# Tuning a nanobody against YunG

The target, YunG from Hyphomicrobiales: MTFEDEMRVLTCLTEAWSAESSSQWSPHNPAAGQCGVTAALVQDRFGGRILKTRIGSSFHYYNEIAGRRIDFTESQFDEPPDPEDRPALRDEAAADGTPAQFAALTARFDAAWRRRKQGSS

The starting nanobody, numbered sequentially along the chain: QGQLVESGGGLVQPGGSLRLSCADAGSTSSISIMGWYRQAPGKERELVARIMYYTTTAYADFVKGRFTISRDNAKSTLYLQMNSLKPEDTAMYYCAKIVILPNGDIETYWGQGTRVTVSA

Modelled complex:
């Protein structure tokens, strides 16, 4: 994944994250509470693996693309997570949210992605 | 006038080390990507390294494991640890911050640069 691709993904995610994709969403912490649905969406669109690390009594989910760790939602944390890089299944990550939250995220992401693809260069 | 201020440049012999710092005094955004760029005389500005937050980093191929980018968000400071420096690394080094707004628009901020000279 190129730097330009990472920028475009993060830009589209930032636009897509909303109260409809996470009950913890806020303008000051837009990635909050949606790491699982975000990781699943990213895998669906860009491939790679989903990884996880334990945070307290739950898991934090993120991605590995082309052999490199990418965590689009780590901005939600006040301190760096300790990435254990444990494998996770797509359905496990998606189930960290609800089907309605995943659908809302996906629809908004795809719309943002299409809008930016139209001037392609 | 950027809100980014680089420091830590200087003159160093080949094989030496420097640690660059970039103070981000005006930042309030939690969604941003920061990076180091460099520009040698007569050449275009090129990416050296970038970091999203804590662990999502990428490096230009010429770095070859010699440099490490890091970001201390509590101190609003970006770092570049440069080891095994070569004369080819001689350039003006710039800090950049790309802020992503909730509507998906981006704003890019540049520092004024800090000079690195690697010479025998």
């Amino acid at each position: 994944m190129t730097f330009e691709d990472e920028m475009r993904v993060l830009t589209c995610l930032t636009e897509a994250w909303s109260a409809e994709s996470s009950s913890q969403w806020s303008p000051h912490n837009p990635a909050a509470g949606q790491c699982g649905v975000t990781a699943a969406l990213v895998q669906d669109r860009f491939g790679g693996r989903i990884l996880k690390t334990r945070i307290g009594s739950s898991f934090h989910y993120y991605n590995e693309i082309a052999g490199r760790r990418i965590d689009f939602t780590e901005s939600q944390f006040d301190e760096p997570p300790d990435p254990e890089d444990r494998p996770a299944l797509r359905d496990e990550a998606a189930a960290d949210g609800t089907p309605a939250q995943f659908a809302a995220l996906t629809a908004r992401f795809d719309a943002a992605w299409r809008r930016r693809k139209q001037g392609s260069s | 006038q950027g809100q980014l201020v680089e420091s830590g440049g200087g003159l160093v012999q080949p094989g030496g080390s420097l640690r660059l710092s970039c103070a981000d005094a005006g930042s309030t955004s939690s969604i941003s990507i920061m990076g180091w760029y460099r520009q040698a005389p007569g050449k275009e500005r090129e990416l050296v390294a970038r970091i999203m937050y804590y662990t999502t980093t990428a490096y230009a191929d010429f770095v070859k494991g010699r440099f490490t980018i890091s970001r201390d968000n509590a101190k609003s400071t970006l770092y570049l640890q440069m080891n095994s420096l070569k004369p080819e690394d001689t350039a003006m080094y710039y800090c950049a911050k790309i802020v992503i707004l909730p509507n998906g628009d981006i704003e890019t901020y540049w520092g004024q640069g800090t000079r690195v000279t690697v010479s025998a």

All structures and outcomes here are computed predictions that no experiment has checked.

## Round 1: Thr55Tyr and Thr56Phe

Q: What happens when Thr55Tyr and Thr56Phe put two aromatic rings into the binder's CDR2 loop?

A: Predicted affinity falls. The threonine side chains lose their hydrogen bonds to target Glu74 and the Asp71 backbone. Tyr55 bonds to target Asp82 and Phe56 adds packing, but this apparently does not compensate. Neither change can be blamed alone.

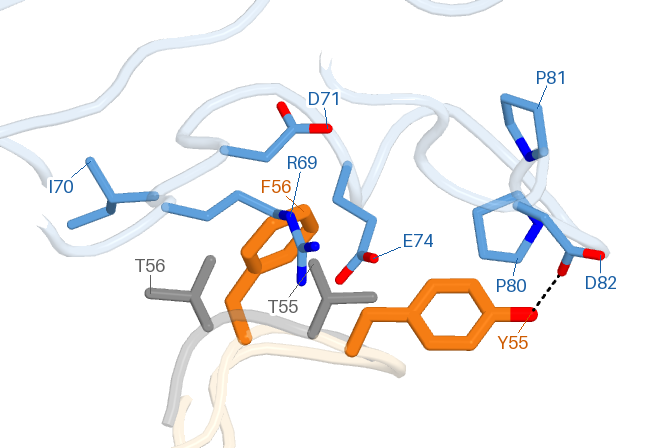
Thr55Tyr and Thr56Phe, with old side chains in gray, new ones in orange, and target residues such as Asp71, Glu74 and Asp82 in blue. Dashes in these pictures mark polar contacts in a single prediction; the discussion ignores those that don't recur across predictions.

## Round 2: Ser30Pro and Thr56Ser

Q: How does the starting design respond to Ser30Pro in CDR1 and Thr56Ser in CDR2?

A: Its predicted affinity rises, and both changes are carried forward. Ser56 keeps the hydrogen bond to the target's Asp71 backbone while giving up contact with Ile70. Binder position 30 has no lasting contact before or after. Proline may stiffen the loop, but the contacts do not explain the gain.

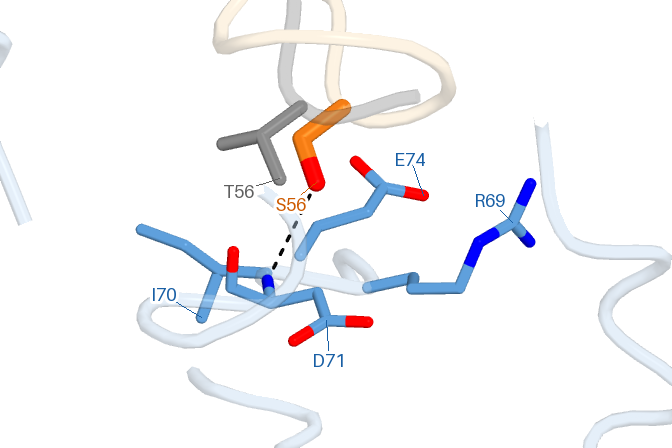
Thr56Ser beside target Ile70, Asp71 and Glu74.

## Round 3: Thr55Asn

Q: What does exchanging one small polar residue for another, Thr55Asn, do?

A: Predicted affinity falls below that of the best design so far. Asn55 gains a hydrogen bond to the backbone of target Pro81, but loses threonine's side-chain bond and packing with Glu74. The binder's neighboring Tyr54 also lets go of target Phe77, so the cost may spread along the loop.

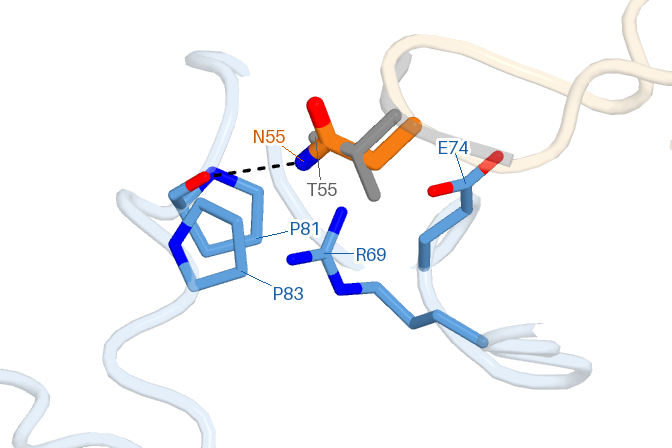
Thr55Asn near target Glu74, Pro81 and Pro83.

## Round 4: Thr55His and Gly104Gln

Q: What follows from pairing Thr55His with Gly104Gln in CDR3?

A: The result is a fall in predicted affinity. His55 keeps the bonds to target Glu74 and adds one to Arg69, while Gln104 meets target Glu15. However, binder Tyr54 loses its bonds to the backbone of target Phe77 and Asp78, which may outweigh those gains.

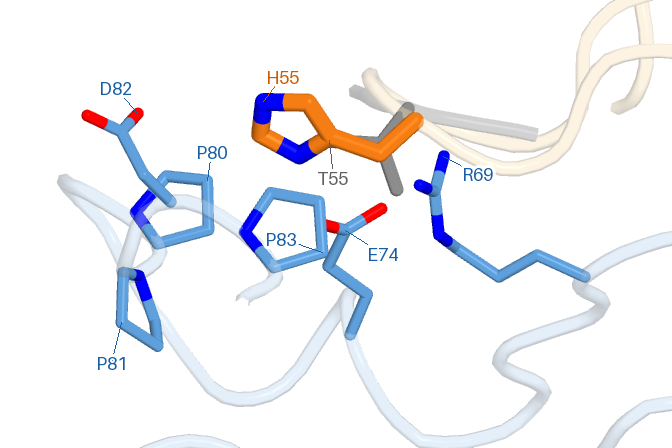
Thr55His among target Arg69, Glu74, Pro80 and Pro83.

## Round 5: Ser56Leu and Asn103Gln

Q: How do Ser56Leu in CDR2 and Asn103Gln in CDR3 fare?

A: Predicted affinity falls sharply. Leu56 rests against target Ile70 but has no hydroxyl to offer the Asp71 backbone. Gln103 loses the backbone hydrogen bond that Asn103 makes to target Arg116. Removing a polar link from each of two loops is a plausible cause, though their shares are unknown.

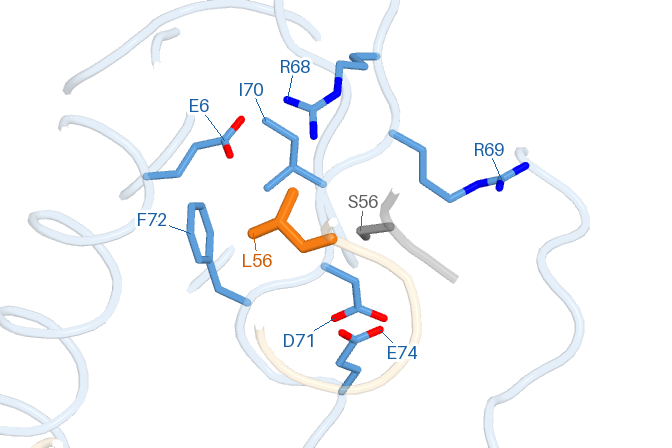
Ser56Leu with target Arg68, Ile70, Asp71 and Glu74.

## Round 6: Pro30Tyr and Tyr53Asn

Q: What if CDR1 gains a ring through Pro30Tyr while CDR2 gives one up through Tyr53Asn?

A: Predicted affinity falls. Tyr30 finds no stable partner. Asn53 stays against target Glu74 and Ser75 and bonds to the Asp71 backbone, but no longer reaches Leu10. Binder Tyr54 also loses part of its hold on the target loop from Phe77 to Glu79, which may contribute.

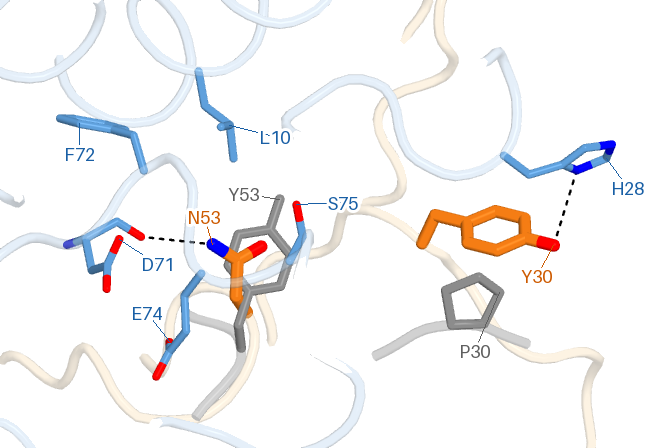
Tyr53Asn and Pro30Tyr with target Leu10, His28, Asp71, Glu74 and Ser75.

## Round 7: Arg50Thr and Ser56Gly

Q: What comes of shortening two CDR2 residues with Arg50Thr and Ser56Gly?

A: The pair brings a fall in predicted affinity. Thr50 still touches Phe3 on the target's first helix, but cannot form arginine's salt bridge to Glu6. Gly56 loses the bond to the target's Asp71 backbone. Either missing polar interaction could account for the result.

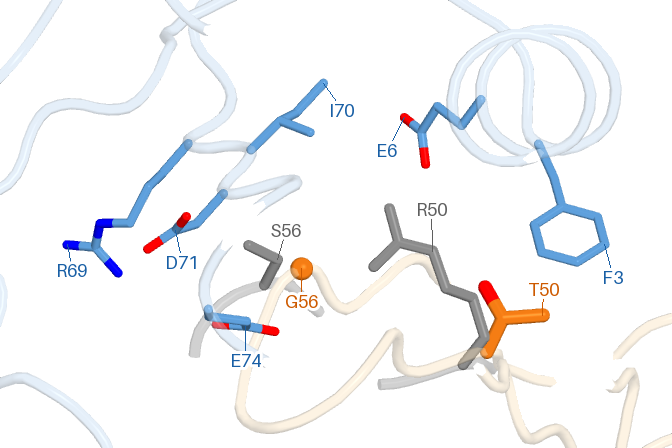
Arg50Thr and Ser56Gly with target Phe3, Glu6 and Asp71.

## Round 8: Arg50Lys and Tyr54Lys

Q: Arg50Lys and Tyr54Lys place lysines near acidic parts of the target. What is the effect?

A: Predicted affinity falls. Lys50 keeps the positive charge but misses the salt bridge to target Glu6. Tyr54 lies along the target loop from Phe77 to Pro81 and bonds to its backbone, whereas Lys54 only grazes it. Complementary charge seems a poor substitute for that fit.

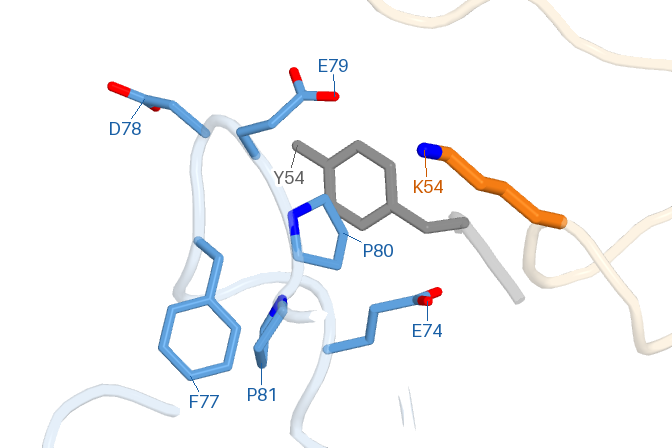
Tyr54Lys beside target Glu74 and residues Phe77 to Pro81.

## Round 9: Ser56Arg and Thr57Val

Q: Where do Ser56Arg and Thr57Val, both in CDR2, leave the design?

A: Predicted affinity holds about level, and neither change is kept. The binder shifts on the target, and Arg56 trades serine's bond to Asp71 for a salt bridge with target Glu6. Binder Arg50 loses its own bridge to that glutamate, so gain and loss may cancel. Val57 makes no consistent contact.

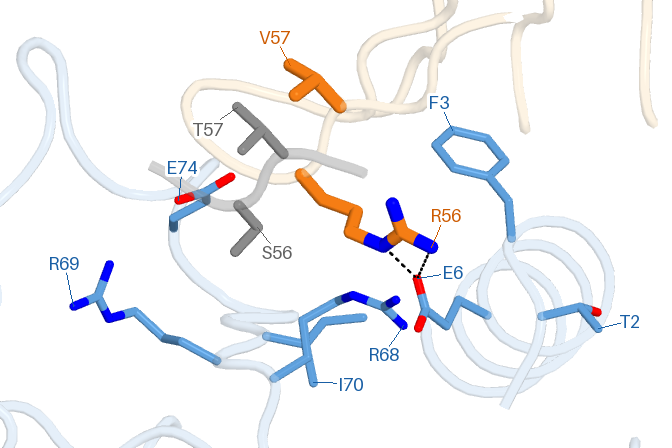
Ser56Arg and Thr57Val near target Phe3, Glu6 and Arg68.

## Round 10: Arg50His and Gly104Glu

Q: What do Arg50His and Gly104Glu do together?

A: They make predicted affinity fall. His50 replaces the salt bridge to target Glu6 with a hydrogen bond. Glu104 forms a salt bridge with target Arg116, but also sits close to the like-charged Glu15, which probably offsets the attraction. Binder Tyr54 loses some packing too.

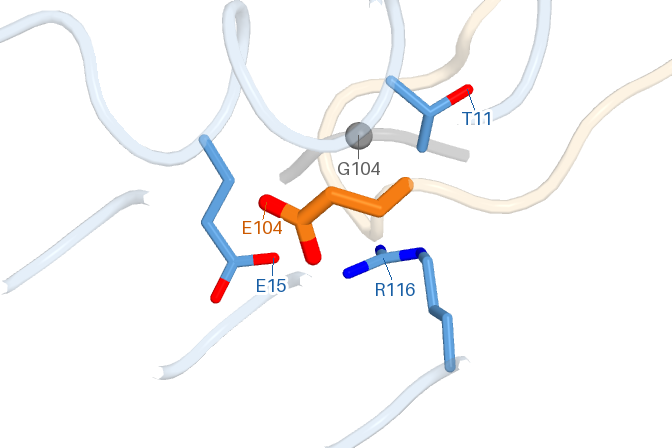
Gly104Glu with target Thr11, Glu15 and Arg116.

## Round 11: Ile33Val and Tyr53Lys

Q: How does the design take Ile33Val in CDR1 with Tyr53Lys in CDR2?

A: Predicted affinity rises, and both changes join the best design so far. Lys53 gives up tyrosine's contact with target Leu10, but bonds to the backbone of Ser75 and Phe77 and, through its own backbone, to Glu74. A flexible amine suits exposed backbone carbonyls, which may explain the gain.

Val33 keeps only Met7 of its contacts on the target helix, while binder Pro30 and Ile31 gain packing. The two changes' contributions cannot be separated.

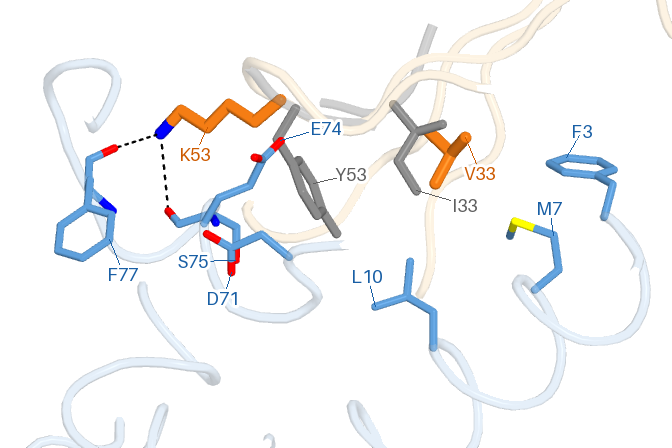
Tyr53Lys and Ile33Val with target Met7, Leu10, Glu74, Ser75 and Phe77.

## Round 12: Ile100Leu

Q: What does moving a side-chain branch in CDR3, with Ile100Leu, do?

A: Predicted affinity falls steeply. Ile100 lies against Met7, Leu10, Thr11 and Thr14 on the target's first helix, and leucine keeps all but Thr11. A poorer fit is possible, but so small a difference in contacts hardly explains so large a fall.

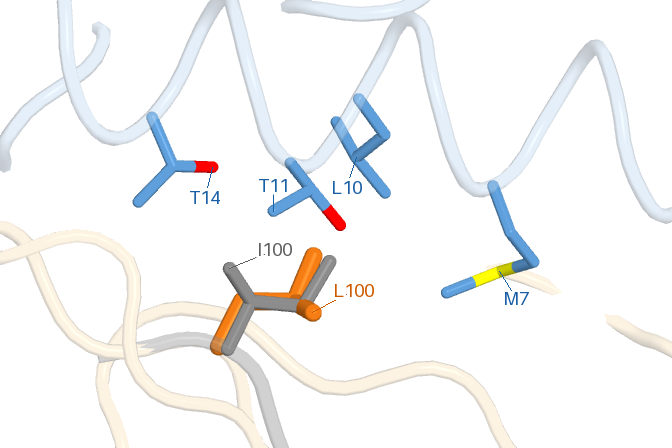
Ile100Leu against target Met7, Leu10, Thr11 and Thr14.

## Round 13: Ser56Thr and Ile100Leu

Q: What happens when Ile100Leu comes with Ser56Thr?

A: Predicted affinity is about unchanged from the best design so far, which keeps Ser56 and Ile100. Thr56 preserves the hydrogen bonds to target Asp71 and Glu74, adding a backbone bond to Glu74 and contact with Ile70. Leu100 now reaches target Thr11. Set beside round 12, threonine appears to offset leucine's cost, perhaps by subtly reseating the binder.

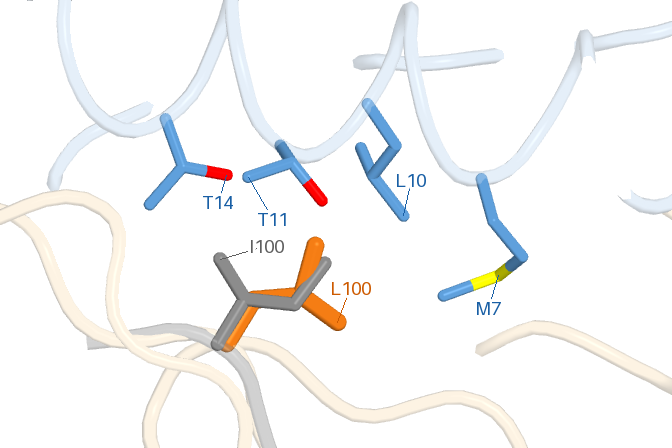
Ile100Leu shown with target Met7, Leu10, Thr11 and Thr14.

## Round 14: Leu101Val

Q: What about Leu101Val, one position along CDR3?

A: Predicted affinity stays much the same, and the change is not kept. Both side chains only brush target Thr14, so there is probably little to gain or lose by this swap.

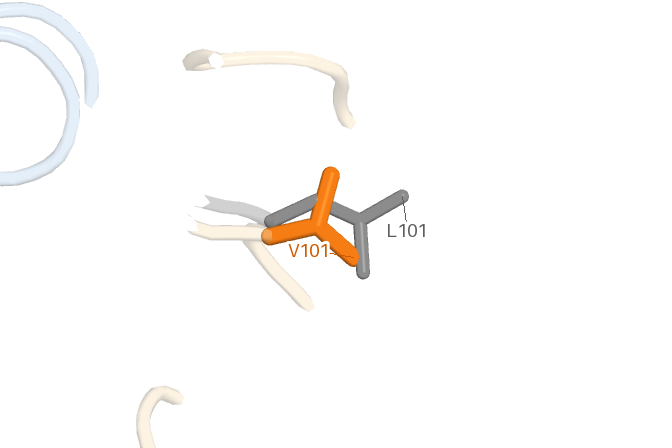
Leu101Val, with no target residue near enough to draw.

## Round 15: Ile31Pro and Tyr54Lys

Q: How do Ile31Pro in CDR1 and Tyr54Lys in CDR2 work out?

A: Predicted affinity falls. Pro31 loses isoleucine's contacts with the target's Leu10 and Pro30. This time Lys54 forms salt bridges with target Glu79 and Asp82, but gives up most of tyrosine's packing and its bonds to the backbone from Phe77 to Glu79. Both Lys54 designs suggest that the tyrosine matters, although each carries a second change.

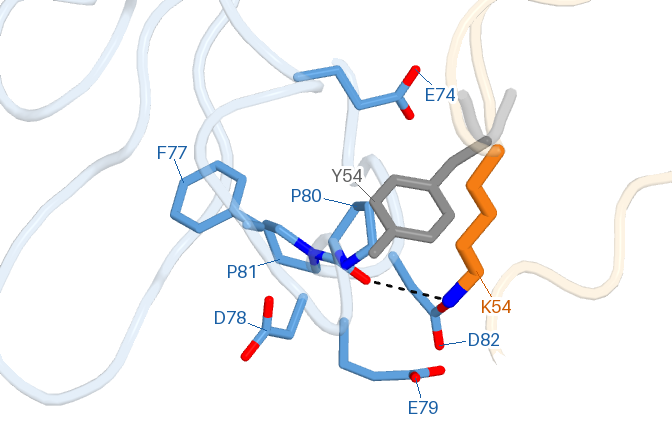
Tyr54Lys near target Phe77, Glu79, Pro80 and Asp82.

## Round 16: Thr55Tyr

Q: What does Thr55Tyr do on its own?

A: Predicted affinity rises, and the change is kept. Tyr55 loses threonine's side-chain bond to target Glu74 but retains the backbone one. It now lies against target Arg69, Asp71, Pro81 and Pro83 and hydrogen-bonds to Asp71, so the ring probably covers surface that threonine cannot reach. The fall in round 1 may therefore reflect Phe56 or the different surrounding sequence.

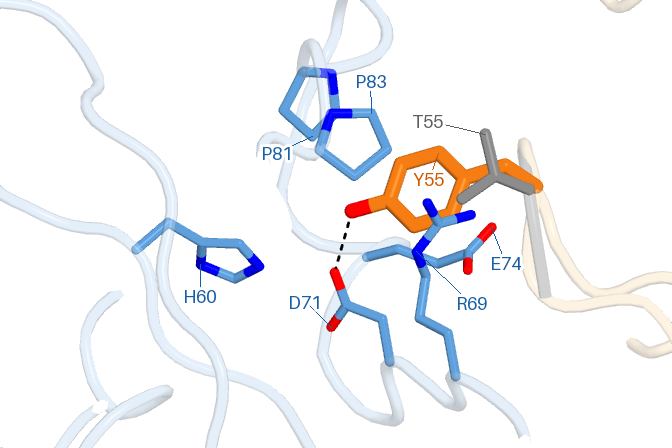
Thr55Tyr among target Arg69, Asp71, Glu74, Pro81 and Pro83.

## The resulting design

The best design overall carries Ser30Pro, Ile33Val, Tyr53Lys, Thr55Tyr and Thr56Ser. Its predicted affinity is far above that of the start, and its interface is modelled with confidence.

Its sequence: QGQLVESGGGLVQPGGSLRLSCADAGSTSPISVMGWYRQAPGKERELVARIMKYYSTAYADFVKGRFTISRDNAKSTLYLQMNSLKPEDTAMYYCAKIVILPNGDIETYWGQGTRVTVSA

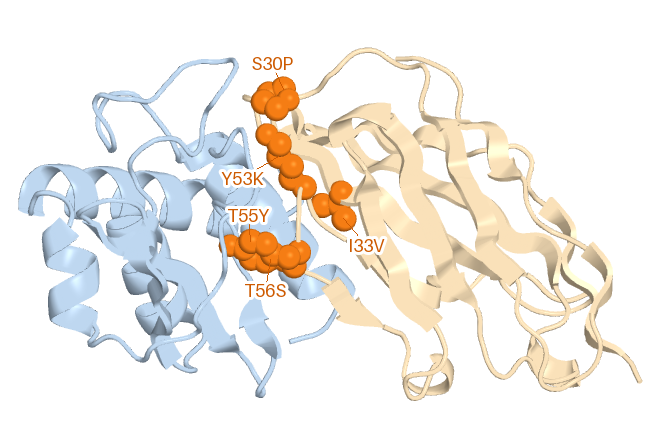
The final complex, with the target in pale blue, the binder in pale orange and side chains that differ from the start as orange spheres.

## What YunG wants from a binder

The predictions favor a CDR2 that hydrogen-bonds to target Glu74 and the exposed backbone around it. That means lysine at binder position 53, tyrosines at 54 and 55 against the proline-rich target loop, and a small hydroxyl side chain at 56. Arginine at 50 supplies the salt bridge to target Glu6.

On the target's first helix, they favor hydrophobic cover of Phe3, Met7 and Leu10 by binder Ile31, Val33, Ile98 and Ile100. Binder Pro30 rests on the target loop around His28, and Gly104 reaches target Arg116 through its backbone.

The predictions argue against replacing binder Arg50 or Tyr54, putting leucine, phenylalanine or glycine at 56, or enlarging Gly104, although this evidence comes from paired changes. Asparagine at 55 and leucine at 100 each lower predicted affinity when introduced alone. A new salt bridge does not appear to pay when it comes at the expense of existing hydrogen bonds and packing.